# Fitting a minibinder to a Crp-type HTH protein

The starting design is an 88-residue minibinder, modelled against an HTH crp-type domain-containing protein from Negativicutes. Two of its helices lie along a long target helix, and the second also reaches neighboring strands and loops. All structures and binding effects here are computed, not measured, and may be mistaken.

Target: MDQEALIREMMSIPGKVISLHDGAYLFREGTSARYFYIVRSGHIFIVKYGESGRVLALRLATRGSIIGELPIYEEEPTYIFSAVARSAAEVYAIEFPVLQAYLEKHPHLSIALLKLIGMHMRKQHLKFRDLVLYGKKGALYSTLIRLANSYGMETEEGVLISVPLTNQELANYSASARESLNRMLADLKKTGVIAMRGHLILIKDIDFLKNEIHCENCGREICNIE

Starting binder: MKDEEKEKEEFFDPPMKLFFKAVKILENSKDDDDDDDPKNKTIFKLLLIALRLVAAINQAIADFADDDDDDDDDDGFLFAFFDDDDDD

Backbone model:
Amino acid sequence: MDQEALIREMMSIPGKVISLHDGAYLFREGTSARYFYIVRSGHIFIVKYGESGRVLALRLATRGSIIGELPIYEEEPTYIFSAVARSAAEVYAIEFPVLQAYLEKHPHLSIALLKLIGMHMRKQHLKFRDLVLYGKKGALYSTLIRLANSYGMETEEGVLISVPLTNQELANYSASARESLNRMLADLKKTGVIAMRGHLILIKDIDFLKNEIHCENCGREICNIE
Amino acid sequence: MKDEEKEKEEFFDPPMKLFFKAVKILENSKDDDDDDDPKNKTIFKLLLIALRLVAAINQAIADFADDDDDDDDDDGFLFAFFDDDDDD
């Protein structure tokens, strides 16, 4: 079953559409976790706030992404991350009891969800591996490669990332302080590995990035920003 | 792909490899069509476990990243070519 067919079938489950403006929260960490979400359009950051107020961006969810935690806690399930719209977005919300009852009667959909979540688990494990093995410089390089795979457009000069991420957003995603990120980006520009085209990053030498983190090009369904 | 590459995958991703094997076994097994089939409840429990594991991995990333940014390789030549940019 292809991913779009799966998403269409899941969107047939009783639920509701929620529209979000740029910067609006879908949910905040610590609030009651009542819904499982499917992104219909736009971009949504999944973030964690540190004790110092620093923001860590864990994923950038887009059309077809699944967001939420099933209520597996015995008492009062709460979201352990926040979800905030990066752009105008639309999601489909399904209450957890409704989803649970449906999936227990439709095992083929449960298996398809297991595969989707298993793929996401592998993505996050590899992100953690890259951070542990190659540090914050490697986390930035991995982030740039994943952005190129997700939103890259081939040009004569290199791969243009079609999403205009700010330096602060890249720092949040790369687990770096803004000043450290700015320095790393400046080094990549100086050496000709990247350039700017307006607000977009052009990757001129993606092989340099891949070689620094020993990327194996192991498939875009895994090595992406989602 | 050689056996050495498979061994590297097993070193870094043994739980992931087991997870995907379990999913493949469940996908290939025959359905009973009974709503109360223990297999369906087992599949749902595995889904809950997978969601918890994703959350745990994300929390580990957050804990690791909450470190101060000690960029030790800032220039890499501290003794010889360190240029202080706040000399004024």

Each candidate adds binder mutations to the baseline, the best design so far.

## Candidate 1

Problem: What follows from changing leucine 46 to methionine and isoleucine 57 to valine?

Solution: The candidate is less likely to bind, by the model. Binder Leu46 rests on target Leu114, and Ile57 on target Gln124 and His125. The mutant cannot be placed reliably, so the cause is unclear.

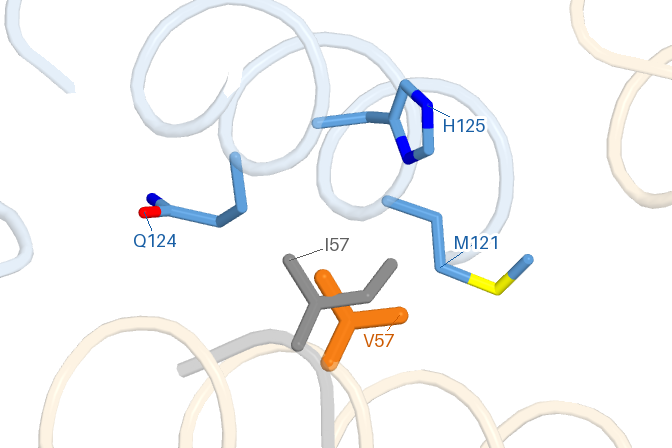
Isoleucine 57 to valine beside target Met121, Gln124 and His125, with the old side chain gray, the new orange and the target blue. Dashes in these pictures mark polar contacts in a single prediction; the text follows the consensus of the predictions, so the two can differ.

## Candidate 2

Problem: How does glutamine 59 to leucine fare?

Solution: It is predicted to bind more tightly and becomes the baseline. Glutamine only grazes target Lys48 and Phe81, whereas leucine settles against target Ile80 and Phe81, a nonpolar patch that probably prefers hydrocarbon to an amide. The binder also shifts, bringing its Glu9 and Phe12 onto target His125.

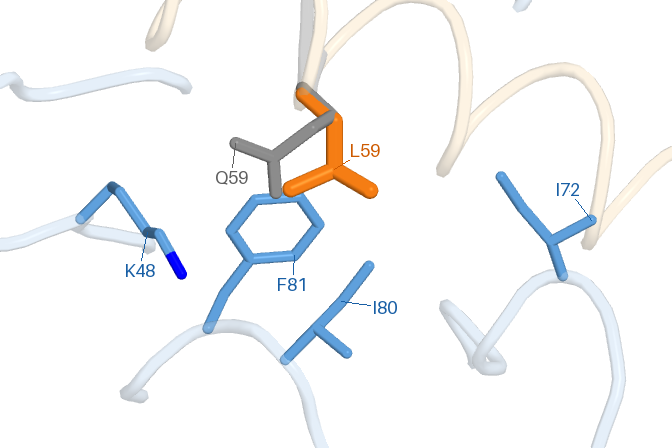
Glutamine 59 to leucine near target Lys48, Ile80 and Phe81.

## Candidate 3

Problem: What about phenylalanine 19 to leucine with glutamate 27 to lysine?

Solution: The pair is expected to reduce affinity. The phenyl ring spans target Leu114, Gly118 and Met121, but leucine only brushes Leu114. The charge reversal also removes a salt bridge to target Lys115. Either loss could matter.

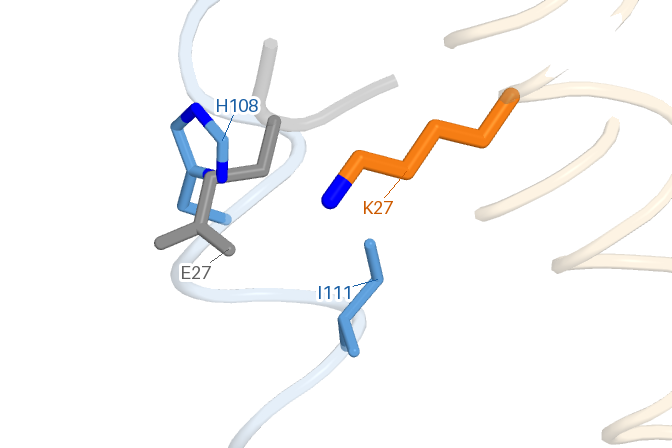
Glutamate 27 to lysine near target His108 and Ile111, with the old binder laid onto the new pose.

## Candidate 4

Problem: How do phenylalanine 44 to tyrosine and leucine 59 to lysine compare with the baseline?

Solution: The result is inferior by the score. Tyrosine keeps the ring's contacts with target Gln100 and Leu103, while lysine leaves target Ile80 and hardly reaches Phe81. Putting charge on that nonpolar patch is the likelier cause, though it is not tested alone.

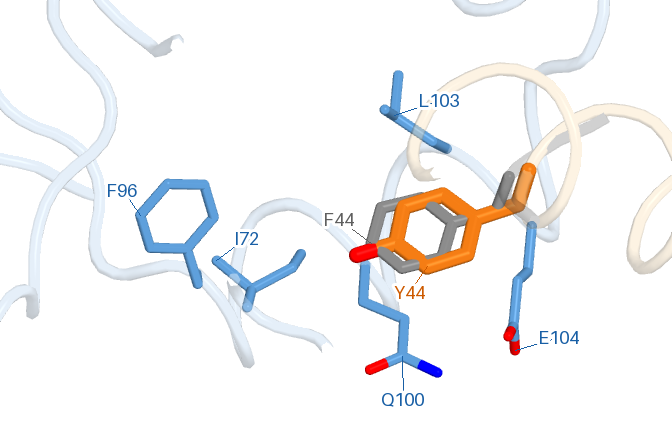
Phenylalanine 44 to tyrosine near target Gln100, Leu103 and Glu104.

## Candidate 5

Problem: What happens with leucine 51 to methionine and arginine 52 to leucine?

Solution: Weaker binding is predicted. Methionine keeps target Phe36 and Ile117 and adds Leu70, but leucine cannot make arginine's hydrogen bond to the target Ile72 backbone. That loss, or weakened contact with target His125 as the binder shifts, may outweigh the extra packing.

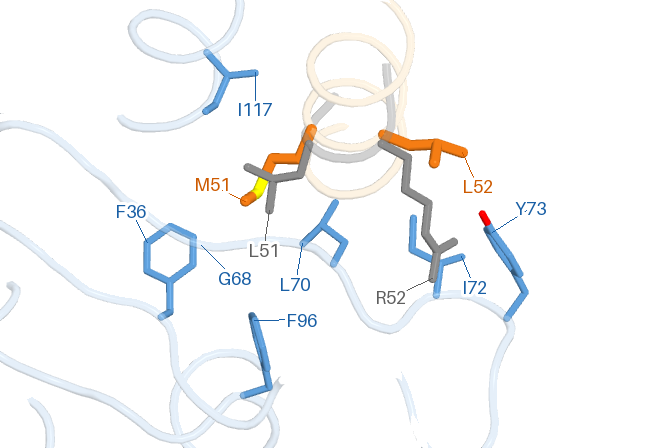
Leucine 51 to methionine and arginine 52 to leucine near target Phe36, Leu70, Ile72 and Ile117.

## Candidate 6

Problem: What is the effect of alanine 50 to valine plus aspartate 83 to histidine?

Solution: Predicted affinity is about the same, so the baseline stays. The larger valine touches target Met121 as well as Ile117, but the binder shifts and its Glu9 loses a backbone hydrogen bond to target His125. Position 83 has no lasting contact either way.

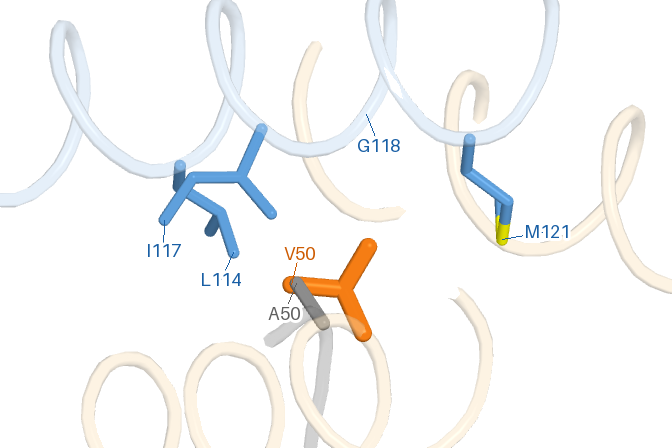
Alanine 50 to valine near target Ile117 and Met121.

## Candidate 7

Problem: How do leucine 48 to arginine and phenylalanine 79 to valine fare?

Solution: This candidate is superior by the score, and both mutations carry forward. Leucine only skims target Leu70, while arginine's long side chain lies against target Tyr73, which binder Phe44 and Leu47 now also reach. Position 79 makes no stable contact, so arginine is the more plausible contributor, though unproven.

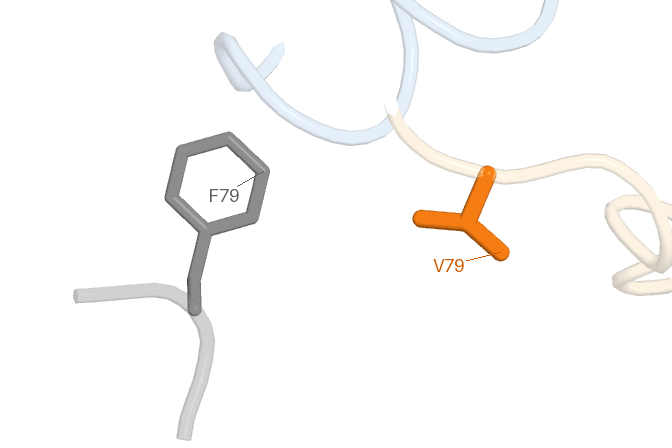
Phenylalanine 79 to valine, with the old binder laid onto the new pose and no target residue close enough to draw.

## Candidate 8

Problem: What comes of leucine 26 to glutamate with arginine 48 to glycine?

Solution: The model finds binding less likely. Glycine has no side chain to cover target Tyr73 and tends to loosen helices, and binder Phe44 leaves that ring too. Glutamate puts a charge at the edge of nonpolar target Ile111, which may also cost something.

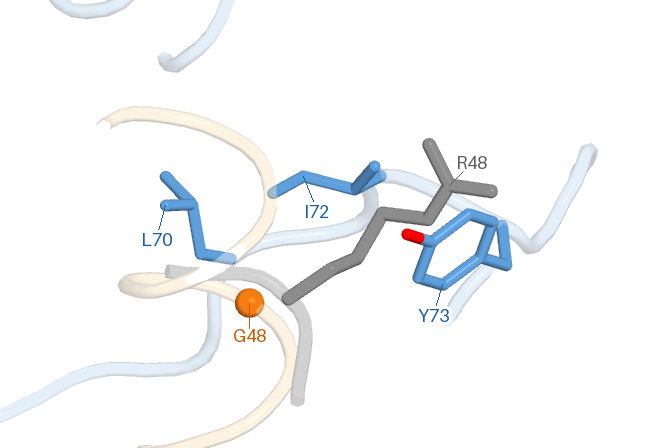
Arginine 48 to glycine near target Leu70, Ile72 and Tyr73.

## Candidate 9

Problem: What about aspartate 36 to lysine and isoleucine 43 to methionine?

Solution: Together they are expected to reduce affinity. Methionine adds target Pro107 to contacts with Ser110 and Ile111, and position 36 stays off the interface. The binder shifts, however, and its Asn40 loses a hydrogen bond to the target Glu104 backbone. Which mutation causes this is unclear.

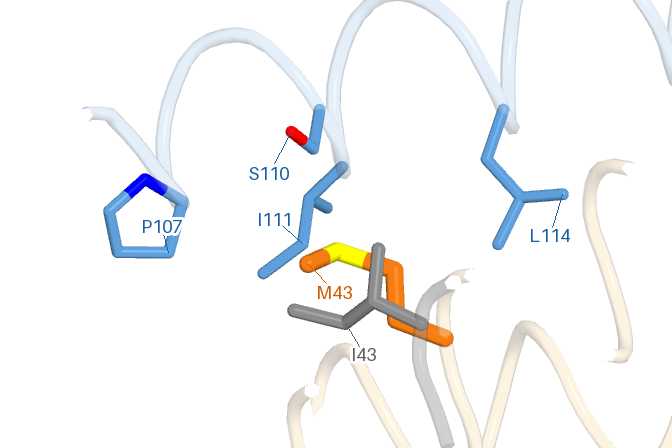
Isoleucine 43 to methionine near target Pro107, Ser110 and Ile111.

## Candidate 10

Problem: How do glutamate 9 to valine and valine 23 to threonine affect the design?

Solution: They are expected to enhance affinity, and both join the baseline. Valine gives up a salt bridge to target Arg129 and a side-chain hydrogen bond to His125, but keeps the backbone bond and packs against target His125, Phe128, Arg129 and Val132. Burying this surface may be worth more than the ion pair. Threonine retains the contact with target Leu114, and its share is unknown.

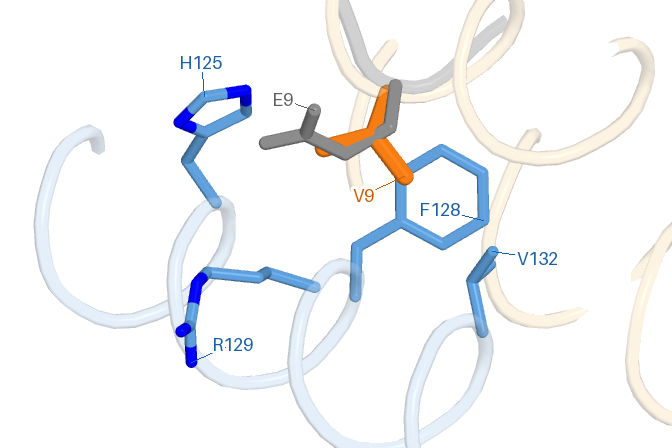
Glutamate 9 to valine beside target His125, Phe128, Arg129 and Val132.

## Candidate 11

Problem: What does lysine 30 to valine do?

Solution: The candidate is about as likely to bind, by the model, and is not kept. Lysine has no regular partner, while valine meets target Ile111. This contact from a binder loop apparently adds little.

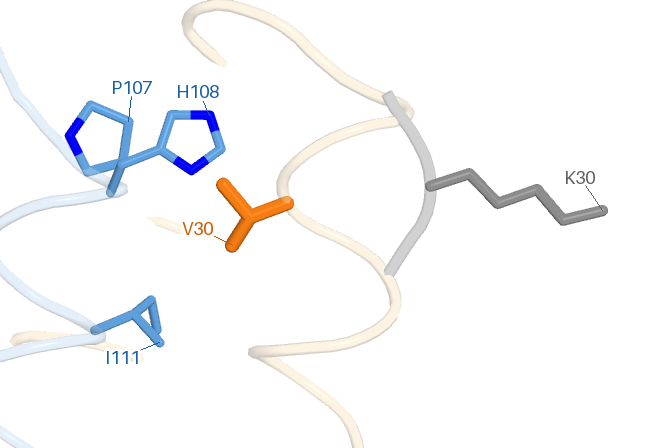
Lysine 30 to valine near target Pro107, His108 and Ile111, with the old binder laid onto the new pose.

## Candidate 12

Problem: What follows from isoleucine 43 to methionine with leucine 47 to isoleucine?

Solution: The two designs are roughly level by the score, and the baseline stands. Methionine gains target Leu114, while isoleucine trades target Tyr73 for Ser110 and keeps Leu113 and Leu114. Both remain hydrophobic, so gains and losses may cancel.

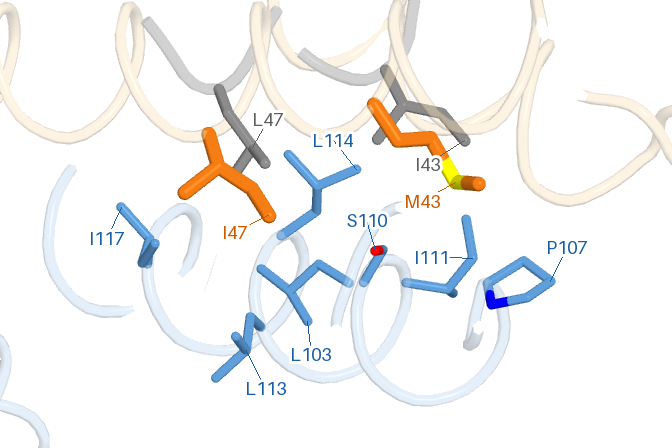
Leucine 47 to isoleucine and isoleucine 43 to methionine near target Ser110, Leu113 and Leu114.

## Candidate 13

Problem: How do alanine 55 to serine and aspartate 88 to asparagine fare?

Solution: Little change in affinity is expected, and neither is retained. Serine, like alanine, is small and only skirts target Leu70, Ile80 and Phe81. Position 88 has no persistent contact.

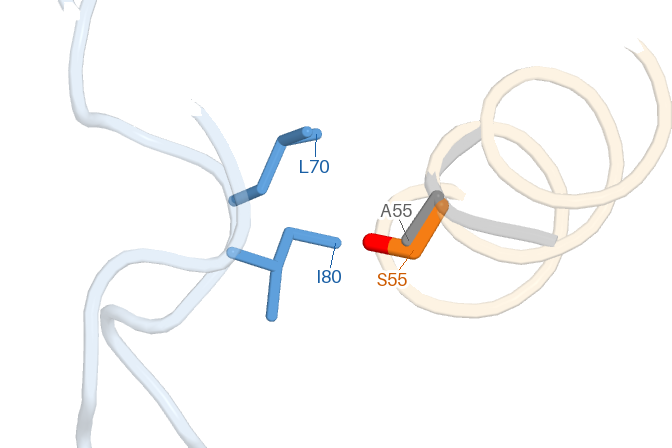
Alanine 55 to serine near target Leu70 and Ile80.

## Candidate 14

Problem: What happens with methionine 16 to threonine and isoleucine 43 to methionine?

Solution: The candidate is predicted to bind far more weakly. Binder Met16 spans target Met121, Arg122 and His125, but the short, polar threonine reaches only Arg122, and binder Lys6, Lys8 and Val9 lose contacts too. Methionine 43 keeps only target Ser110. Since it is tolerated in candidate 12, threonine is the stronger suspect.

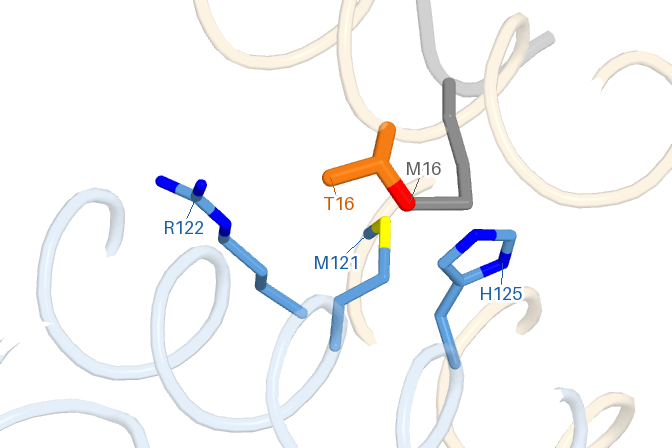
Methionine 16 to threonine beside target Met121, Arg122 and His125.

## Candidate 15

Problem: What about arginine 52 to lysine with leucine 78 to isoleucine?

Solution: Predicted binding is essentially unchanged, so the baseline remains. Arginine's salt bridge to target Glu74 dwindles to a faint lysine contact, suggesting that the bridge contributes little. Position 78 stays clear of the interface.

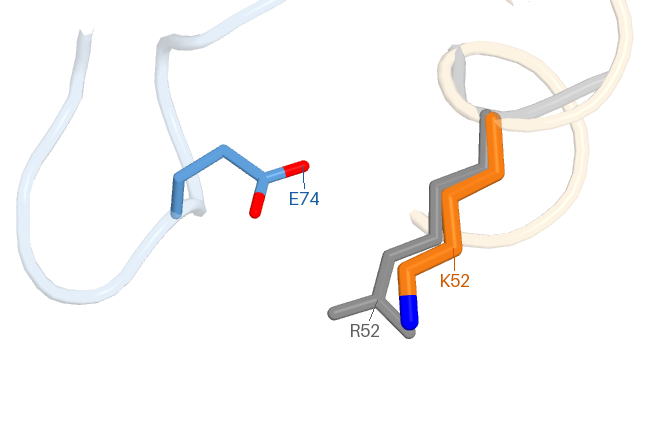
Arginine 52 to lysine near target Glu74.

## Candidate 16

Problem: What is the effect of leucine 47 to glutamate and isoleucine 61 to threonine?

Solution: The result is far inferior by the score. Binder Leu47 sits against target Tyr73, Leu113 and Leu114, and Ile61 against target Leu58, Gln124, Lys127 and Phe128. No dependable pose emerges for the mutant, but a charge and a hydroxyl plausibly spoil these largely nonpolar sites.

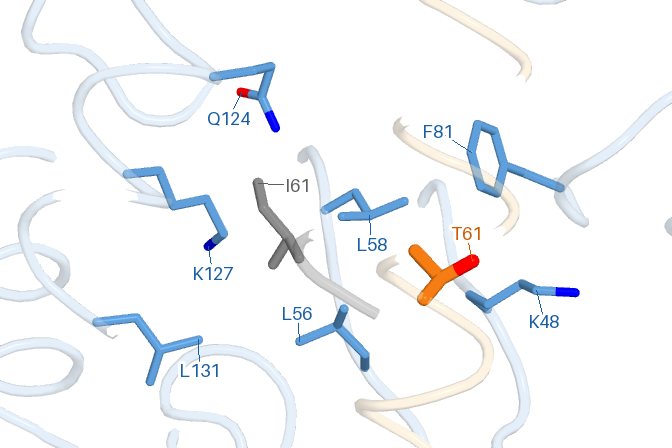
Isoleucine 61 to threonine near target Leu58, Gln124 and Lys127, with the variant laid onto the earlier design's pose.

## Candidate 17

Problem: How do leucine 59 to phenylalanine and aspartate 70 to glutamate fare?

Solution: They leave expected affinity about where it is and are not adopted. Phenylalanine keeps target Ile80 and Phe81 and adds Lys48, while glutamate loses aspartate's salt bridge to target Arg54. These effects may offset each other, or both may be small.

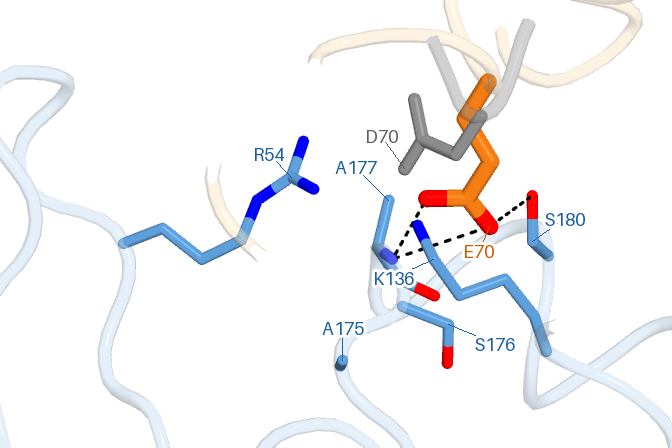
Aspartate 70 to glutamate near target Arg54, Lys136 and Ser176.

## What the target wants

The best design is candidate 10, which holds the mutations of candidates 2, 7 and 10 and is predicted to bind far more tightly than the start.

Final binder: MKDEEKEKVEFFDPPMKLFFKATKILENSKDDDDDDDPKNKTIFKLLRIALRLVAAINLAIADFADDDDDDDDDDGFLVAFFDDDDDD

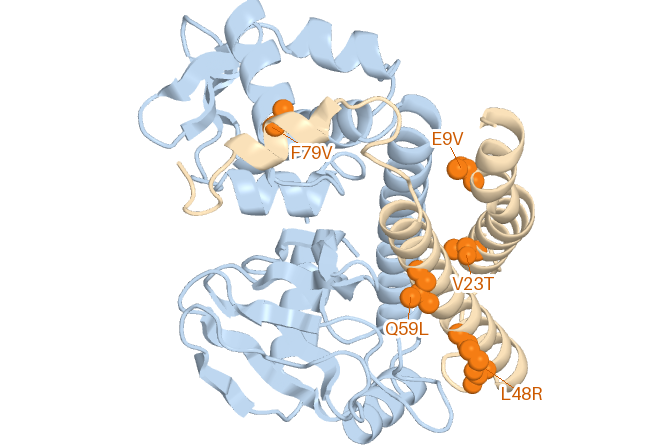
The final complex, with the target pale blue, the binder pale orange and side chains that differ from the start as orange spheres.

The predictions favor continuous nonpolar packing along the target helix from Leu114 to Val132. On the binder's first helix, that means valine at 9, a long methionine at 16 and aromatic rings at 12, 19 and 20. On the second, it means hydrophobic side chains at 47 and 61, leucine or phenylalanine at 59 against target Ile80 and Phe81, and probably arginine at 48 near target Tyr73.

Polar contacts border this surface, including binder Glu27 with target Lys115, although the salt bridges from binder positions 9, 52 and 70 appear dispensable. Because most mutations come in pairs, individual assignments remain tentative. The predictions argue against shortening binder side chains at 16, 19 or 48, reversing the charge at 27, and placing charged or polar groups at 47, 59 or 61.